Reading side-chain replacements in a nanobody interface

The target is a transcriptional regulatory protein from Eubacteriales, possibly a single domain of it.

Target sequence: MKKTVGFECRTLSNLIKRKVDGINAEKDLEGLTASQGRILGFLNARGDEVCYQKDVEEHFNCRRSTMTEMLKLMEQNGFIERKNAPHDQRLKMLTLTDKGRLVLEETLKTFDGVEKDMLEGISDEDLETFFAVIDKCKQNLLK

Starting nanobody, numbered sequentially along the chain: DVQLVESGGGLVQPGGSLRLSCAASESNLSLYILAWYRQGPGEQRELVAVIGTTDSTYYADSVKGRFTISRDNAKNMVYLLMSNLRPEDTAVYYCNRFQKRPWGQGTQVTVSS

Co-folded model of the target and the binder:
Amino acid sequence: MKKTVGFECRTLSNLIKRKVDGINAEKDLEGLTASQGRILGFLNARGDEVCYQKDVEEHFNCRRSTMTEMLKLMEQNGFIERKNAPHDQRLKMLTLTDKGRLVLEETLKTFDGVEKDMLEGISDEDLETFFAVIDKCKQNLLK
Amino acid sequence: DVQLVESGGGLVQPGGSLRLSCAASESNLSLYILAWYRQGPGEQRELVAVIGTTDSTYYADSVKGRFTISRDNAKNMVYLLMSNLRPEDTAVYYCNRFQKRPWGQGTQVTVSS
């Protein structure tokens, strides 16, 4: 069978997603999507730095309407707060709640566990080569 | 599945303290995110406190500073220490896995002078 990069990446991504979702369901975190988990991580990594919805849109290369729907669900679940910026009402400021921090911590534990399992038996050298190849593929597609 | 049974409720005066207990039927309690919920007369159930698998905690604003959730994994127990109780804390309290629909019998807490 002939391998293609696109197919193998999609297959690997689906396997990772299924593993993460399964573990999160065992922890009763059903309904927290992998995308929502990554958004929580992005907000957390900014520390005290102000984060606007446009910053998240740019980082994840996501349309505003799609991002707005996702953030609305996260706000409804109490993971984040959204407020208009005091000096520009077109800007939505995002902050991570204490509940959001707890949920993020659990999700990060899940991600770390899956990463360790996936990399079992893979040398550091092979992994570095893998990342270099992936980066080059991304660069070729951004031209 | 893990079964969770609440106990320790009772009648207490405003300003008093009470410790609720929650016993798990299985020895794997450390694998779960655990929560206390409560439901007052004519109200919907509300999340009161959460303890994660790393022992990080979350509290509803209405109880923050007054309630403490804890667990003893060796004894398969979850606790809710309630201090400085108010009439508004009157409710049936439920222990369960986070975001799971309970729902054992609960334990009644009544705060009345």
């Amino acid at each position: 069978m002939k391998k293609t990069v696109g197919f193998e990446c999609r297959t690997l991504s689906n396997l990772i997603k299924r593993k993460v979702d399964g573990i999160n369901a065992e922890k009763d975190l059903e309904g927290l999507t992998a995308s929502q988990g990554r958004i929580l991580g992005f907000l957390n990594a900014r520390g005290d730095e102000v984060c606007y919805q446009k910053d998240v849109e740019e980082h994840f290369n996501c349309r505003r309407s799609t991002m707005t729907e996702m953030l609305k669900l996260m706000e409804q679940n109490g993971f984040i707060e959204r407020k208009n910026a005091p000096h520009d009402q077109r800007l939505k400021m995002l902050t991570l709640t204490d509940k959001g921090r707890l949920v993020l911590e659990e999700t990060l534990k899940t991600f770390d566990g899956v990463e360790k399992d996936m990399l079992e038996g893979i040398s550091d050298e092979d992994l570095e080569t893998f990342f270099a190849v992936i980066d080059k593929c991304k660069q070729n597609l951004l031209k | 599945d893990v079964q969770l049974v609440e106990s320790g409720g009772g009648l207490v005066q405003p300003g008093g303290s009470l410790r609720l207990s929650c016993a798990a039927s299985e020895s794997n309690l450390s694998l779960y995110i655990l929560a206390w919920y409560r439901q007052g007369p004519g109200e919907q159930r509300e999340l009161v406190a959460v303890i994660g698998t790393t022992d990080s905690t979350y509290y509803a604003d209405s109880v923050k500073g007054r309630f403490t959730i804890s667990r003893d994994n060796a004894k398969n127990m979850v606790y809710l220490l309630m201090s400085n109780l108010r009439p508004e804390d009157t409710a049936v309290y439920y222990c369960n896995r986070f975001q799971k629909r309970p729902w054992g019998q609960g334990t009644q807490v009544t705060v009345s002078s």

All structures here are modelled, and every effect on binding is a prediction rather than a measurement.

Problem 1. What does Thr53Ser/Gln99Met do to the starting nanobody?

Solution. The pair is predicted to bind more weakly, and the starting design remains the incumbent, the best so far. In CDR2, Thr53 hydrogen-bonds to target Glu106 and Lys109 and packs against Glu106. Serine keeps the hydroxyl but lacks the methyl group, which may help seat it. Gln99, in CDR3, only grazes target Asp28 and Leu29. The variant has no dependable pose, and either replacement could be responsible.

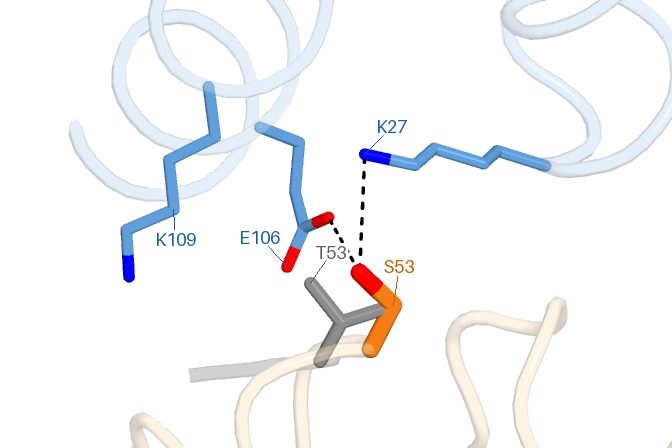
Thr53Ser near target Lys27, Glu106 and Lys109, with the old side chain gray, the new one orange and target residues blue. These views use one predicted model apiece and draw its polar contacts as dashes; the text counts only contacts that most of the models share.

Problem 2. How does Phe98Trp/Gln99Asn, in CDR3, compare with the incumbent?

Solution. The modelled interaction gets stronger, and both replacements are carried forward. Phe98 rested against target Leu29 alone, whereas tryptophan also reaches Lys99 and Val103 on a target helix. Its larger ring plausibly covers more nonpolar surface, including the hydrocarbon stem of the lysine. Asn99 just brushes target Asp28. The contacts point to tryptophan, but this round cannot divide the credit.

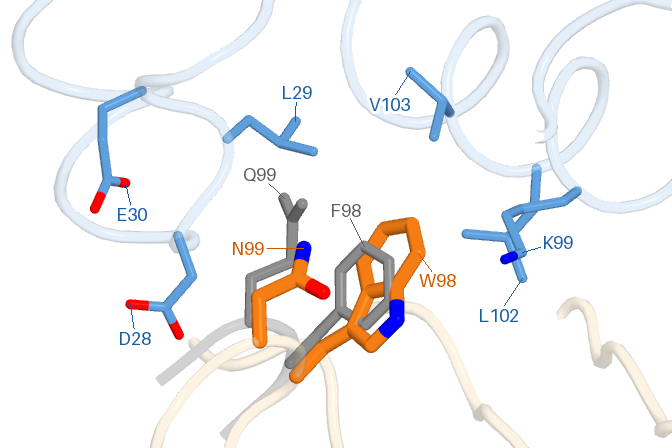
Phe98Trp/Gln99Asn beside target Asp28, Leu29, Lys99 and Val103.

Problem 3. What follows from Ser56Glu in CDR2?

Solution. This replacement is expected to reduce affinity sharply, so it is dropped. Ser56 hydrogen-bonds to target Glu105, a natural partner for a hydroxyl. Glutamate cannot normally donate that bond and would bring one negative charge up against another. That probably explains why the model no longer places the nanobody reliably.

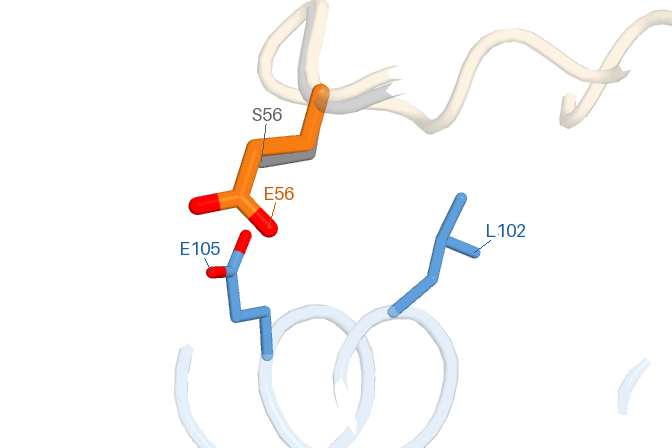
Ser56Glu laid onto the earlier design's pose, near target Leu102 and Glu105.

Problem 4. How does Tyr58Glu, also in CDR2, fare?

Solution. By the model, the variant is far less likely to bind, and the incumbent stays. Tyr58 lies against target Asp98 and Lys99. Glutamate might in principle pair with the lysine, but it gives up the ring's packing surface and puts an acid near the aspartate. With no convincing pose to inspect, these costs remain inferences.

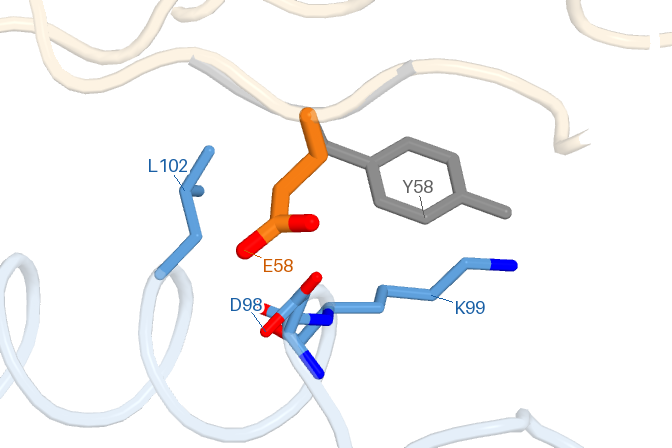
Tyr58Glu superimposed on the earlier design's pose, with target Asp98, Lys99 and Leu102.

Problem 5. What is the effect of Thr54Val/Trp98Phe/Lys100Arg?

Solution. Predicted binding is much weaker, and none of the three is kept. Thr54, in CDR2, hydrogen-bonds to target Glu105, and valine has a similar shape without the hydroxyl. Phenylalanine shrinks the ring that reached target Lys99 and Val103. Lys100, in CDR3, forms salt bridges with target Asp28 and Glu30, and arginine preserves the charge but alters its geometry. The variant's placement is uncertain, and no single cause can be picked out.

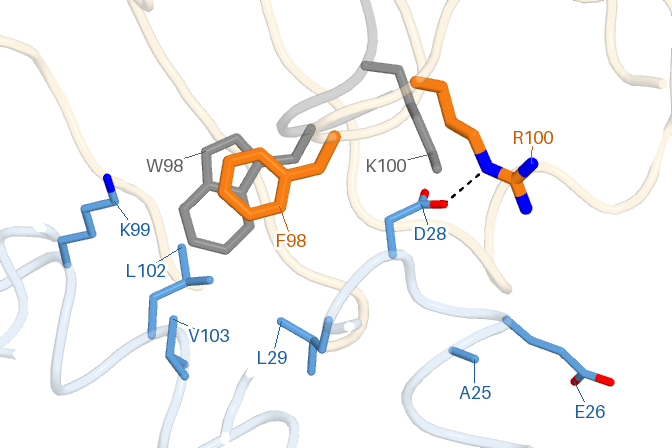
Trp98Phe/Lys100Arg among target Asp28, Leu29, Lys99 and Val103.

Problem 6. What happens with Thr53His/Thr54Gln?

Solution. The modelled interaction becomes far weaker, leaving the incumbent in place. Thr53 hydrogen-bonds to target Glu106 and Lys109 through both backbone and side chain, while Thr54 bonds to Glu105. Histidine and glutamine can form hydrogen bonds too, but both are longer. No credible pose emerges, perhaps because this loop sits too close to the target helix to accommodate them together.

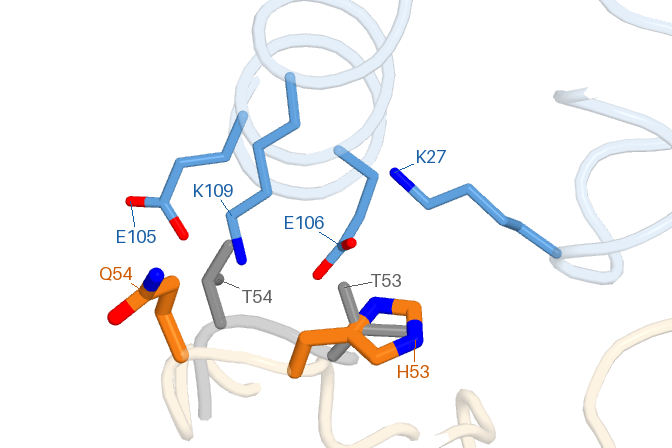
Thr53His/Thr54Gln facing target Glu105, Glu106 and Lys109.

Problem 7. Where does Tyr32His/Gly52Trp/Lys100His leave the design?

Solution. A large drop in affinity is expected, and the set is discarded. Tyr32, in CDR1, only skims target Glu26 and Asp28. Gly52, in CDR2, makes faint contact with target Leu102 and Glu106, where tryptophan may find no room. Histidine at 100 is mostly uncharged at neutral pH, a poor substitute in lysine's salt bridges. The model cannot settle the complex, and these possible causes stay entangled.

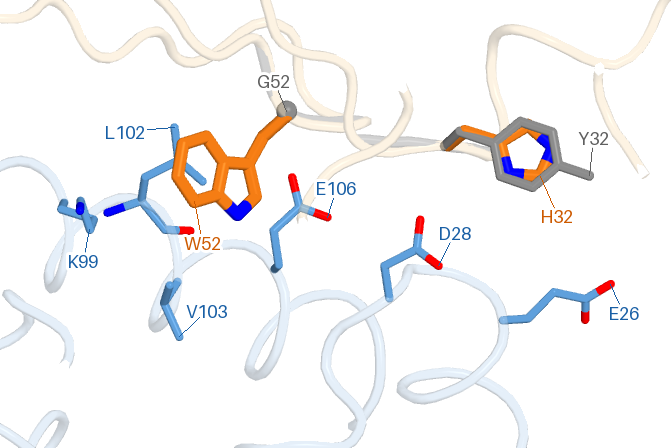
Tyr32His/Gly52Trp laid onto the earlier design's pose, near target Glu26, Asp28, Leu102 and Glu106.

Problem 8. How does Ile33Ala/Tyr58Val compare?

Solution. The model makes this variant much less likely to bind, so the incumbent holds. Ile33, in CDR1, packs against target Lys27, Leu29 and Glu106, linking separate stretches of the target. Tyr58 covers target Asp98 and Lys99. Both replacements remove packing surface, which could account for the lack of a trustworthy pose, though their shares are unknown.

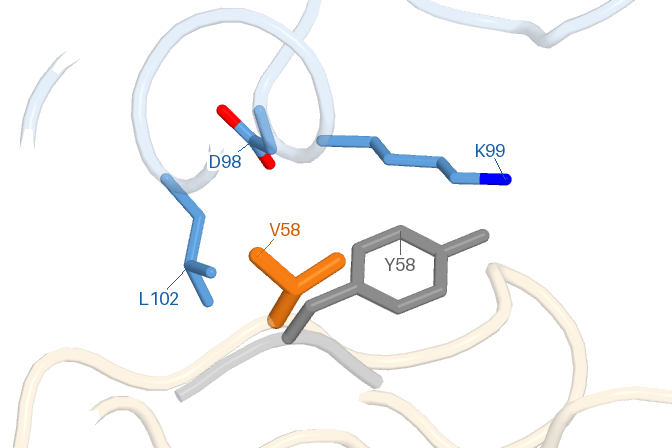
Tyr58Val next to target Asp98, Lys99 and Leu102.

Problem 9. What does Tyr58Phe do?

Solution. It is predicted to bind more tightly and becomes the incumbent. The ring still packs against target Asp98 and Lys99 and now meets Leu102 as well. Losing the hydroxyl may let it settle closer to that nonpolar residue. Elsewhere, Thr54 gains a backbone hydrogen bond with target Glu106. Meanwhile Ile33 loses target Lys27, Val50 loses target Leu102, and Lys100 loses its salt bridge to target Glu30. Even one atom can rearrange contacts across an interface.

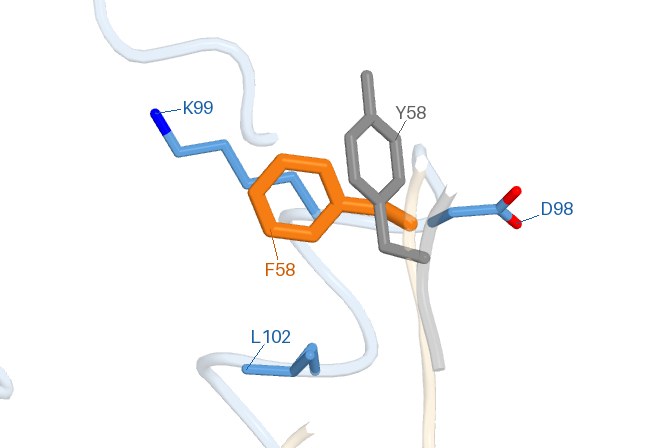
Tyr58Phe with target Asp98, Lys99 and Leu102.

Problem 10. What comes of Gly52Val?

Solution. The modelled interaction weakens greatly, and glycine is retained. Gly52 makes only glancing contact with target Leu102 and Glu106, yet the valine variant cannot be positioned with any assurance. Valine may crowd the target helix or strain a backbone shape that glycine permits. Either reading also fits the tryptophan in round 7.

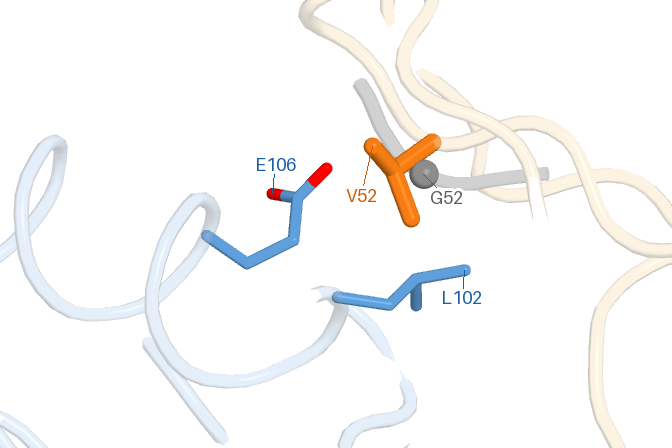
Gly52Val beside target Leu102 and Glu106.

Problem 11. How does Thr54Arg/Arg97Ser fare?

Solution. It is predicted to bind far more weakly and is set aside. Thr54 now hydrogen-bonds to target Glu105 and Glu106 and packs against Glu105 and Lys109. Arginine could complement the acids, but it is bulky and would approach the lysine. In CDR3, Arg97 forms a salt bridge with target Asp28 and a hydrogen bond to the backbone of Glu26, and serine has neither the charge nor the reach. Either change could explain the unresolved pose.

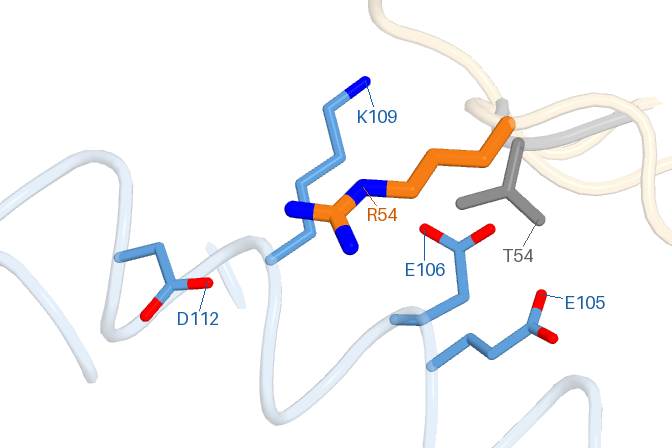
Thr54Arg near target Glu105, Glu106, Lys109 and Asp112.

Problem 12. What is the effect of Leu29Ile/Leu31Ser/Phe58Tyr?

Solution. The combination is expected to reduce affinity, and the incumbent stands. In the nanobody's CDR1, position 29 makes no lasting target contact, and position 31 grazes target Lys27 before and after. Tyrosine at 58 loses target Leu102, and the Thr54 backbone bond to target Glu106 disappears, although Ile33 and Val50 regain their earlier packing. This largely reverses round 9, which suggests tyrosine contributes without clearing the CDR1 changes.

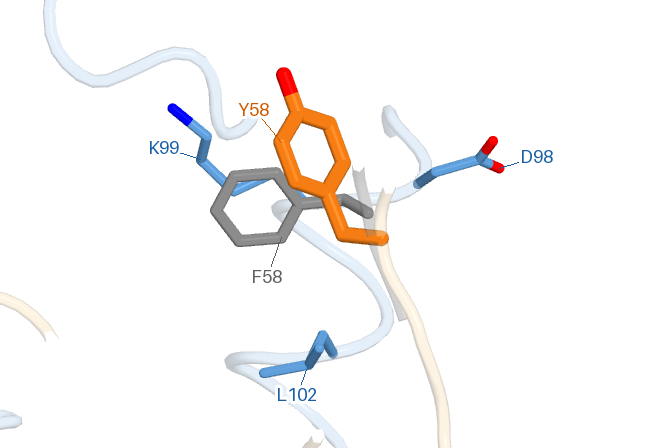
Phe58Tyr against target Asp98, Lys99 and Leu102.

Problem 13. What happens with Asn28Ser/Leu29Ile/Arg101Gln?

Solution. The variant is more likely to bind, by the model, and all three replacements enter the incumbent. Nanobody positions 28 and 29 lie in CDR1 and position 101 in CDR3, and none touches the target consistently before or after. The contacts therefore do not explain the gain. An indirect effect on loop shape is possible, but no one replacement can be credited.

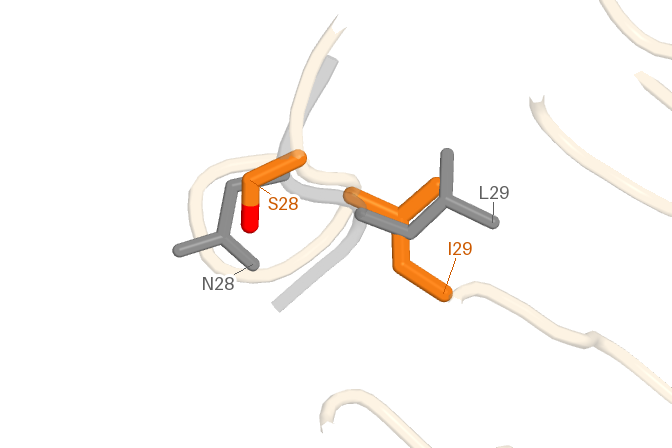
Asn28Ser/Leu29Ile, with no target residue close enough to be drawn.

Problem 14. How does Leu31Ser/Phe58Ala compare?

Solution. Predicted binding is weaker, so neither replacement is adopted. Ser31 brushes target Glu26 as well as Lys27. Ala58 still touches target Asp98 and Lys99 but falls short of Leu102, and Thr54 stops packing against target Glu105 and Lys109. Renewed contacts at Val50, Trp98 and Lys100 apparently do not compensate. The pose survives without a ring at 58, though the lost packing may be costly. Leu31Ser, shared with round 12, may also contribute.

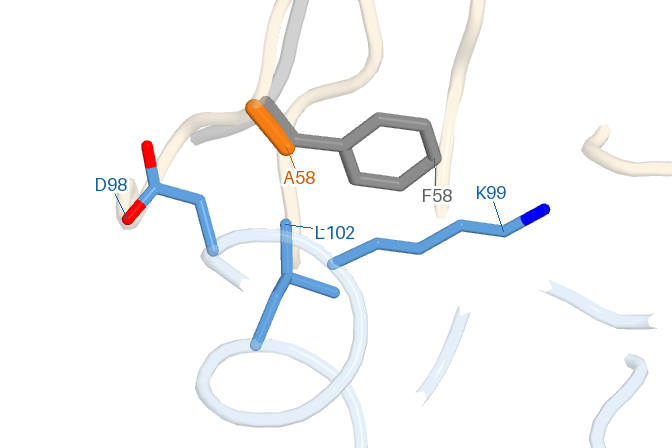
Leu31Ser/Phe58Ala's change at position 58, near target Asp98, Lys99 and Leu102.

Problem 15. What does Asn99Val do in CDR3?

Solution. The modelled interaction gets weaker, and asparagine stays. Both side chains make only marginal contact with target Asp28, so the contacts offer no explanation. A polar residue may suit this position better, which would also fit the methionine in round 1.

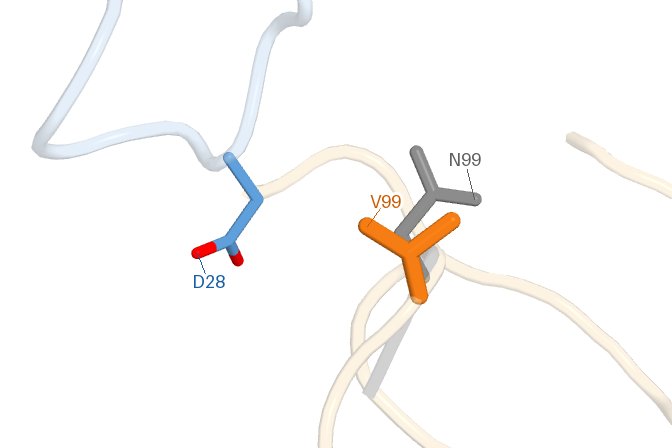
Asn99Val near target Asp28.

The best design overall is the incumbent from round 13, carrying Asn28Ser/Leu29Ile/Tyr58Phe/Phe98Trp/Gln99Asn/Arg101Gln. It is predicted to bind far more tightly than the starting nanobody, although confidence in its modelled interface is only moderate.

Final sequence: DVQLVESGGGLVQPGGSLRLSCAASESSISLYILAWYRQGPGEQRELVAVIGTTDSTFYADSVKGRFTISRDNAKNMVYLLMSNLRPEDTAVYYCNRWNKQPWGQGTQVTVSS

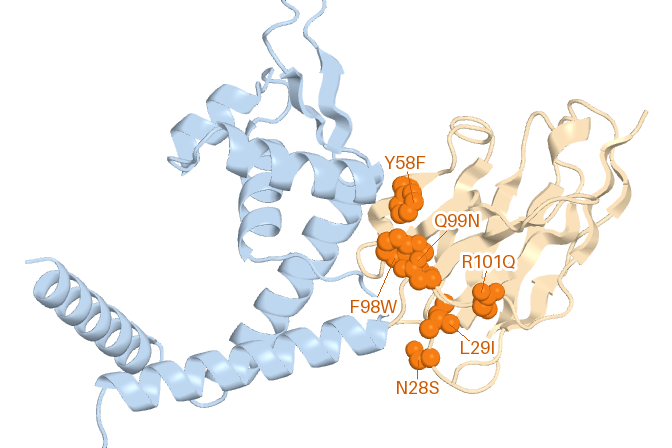
The whole final complex, with the target pale blue, the nanobody pale orange and side chains that differ from the start as orange spheres.

For this target, the predictions favor small hydroxyl-bearing residues in CDR2, where Thr53, Thr54 and Ser56 hydrogen-bond to the helix carrying target Glu105, Glu106 and Lys109. They favor nonpolar packing nearby: Phe58 on target Asp98, Lys99 and Leu102, Trp98 on target Lys99 and Val103, and Ile33 on target Leu29 and Glu106. Long, positively charged side chains, Arg97 and Lys100, meet Asp28 in the target's loop. The support for phenylalanine at 58 is direct, while that for positions 33, 53, 54, 97, 98 and 100 rests on contacts and combined replacements.

The predictions argue against bulk at nanobody position 52, glutamate at 56 or 58, and valine at 99. They also discourage lengthening the paired threonines or giving up the positive charges that face target Asp28.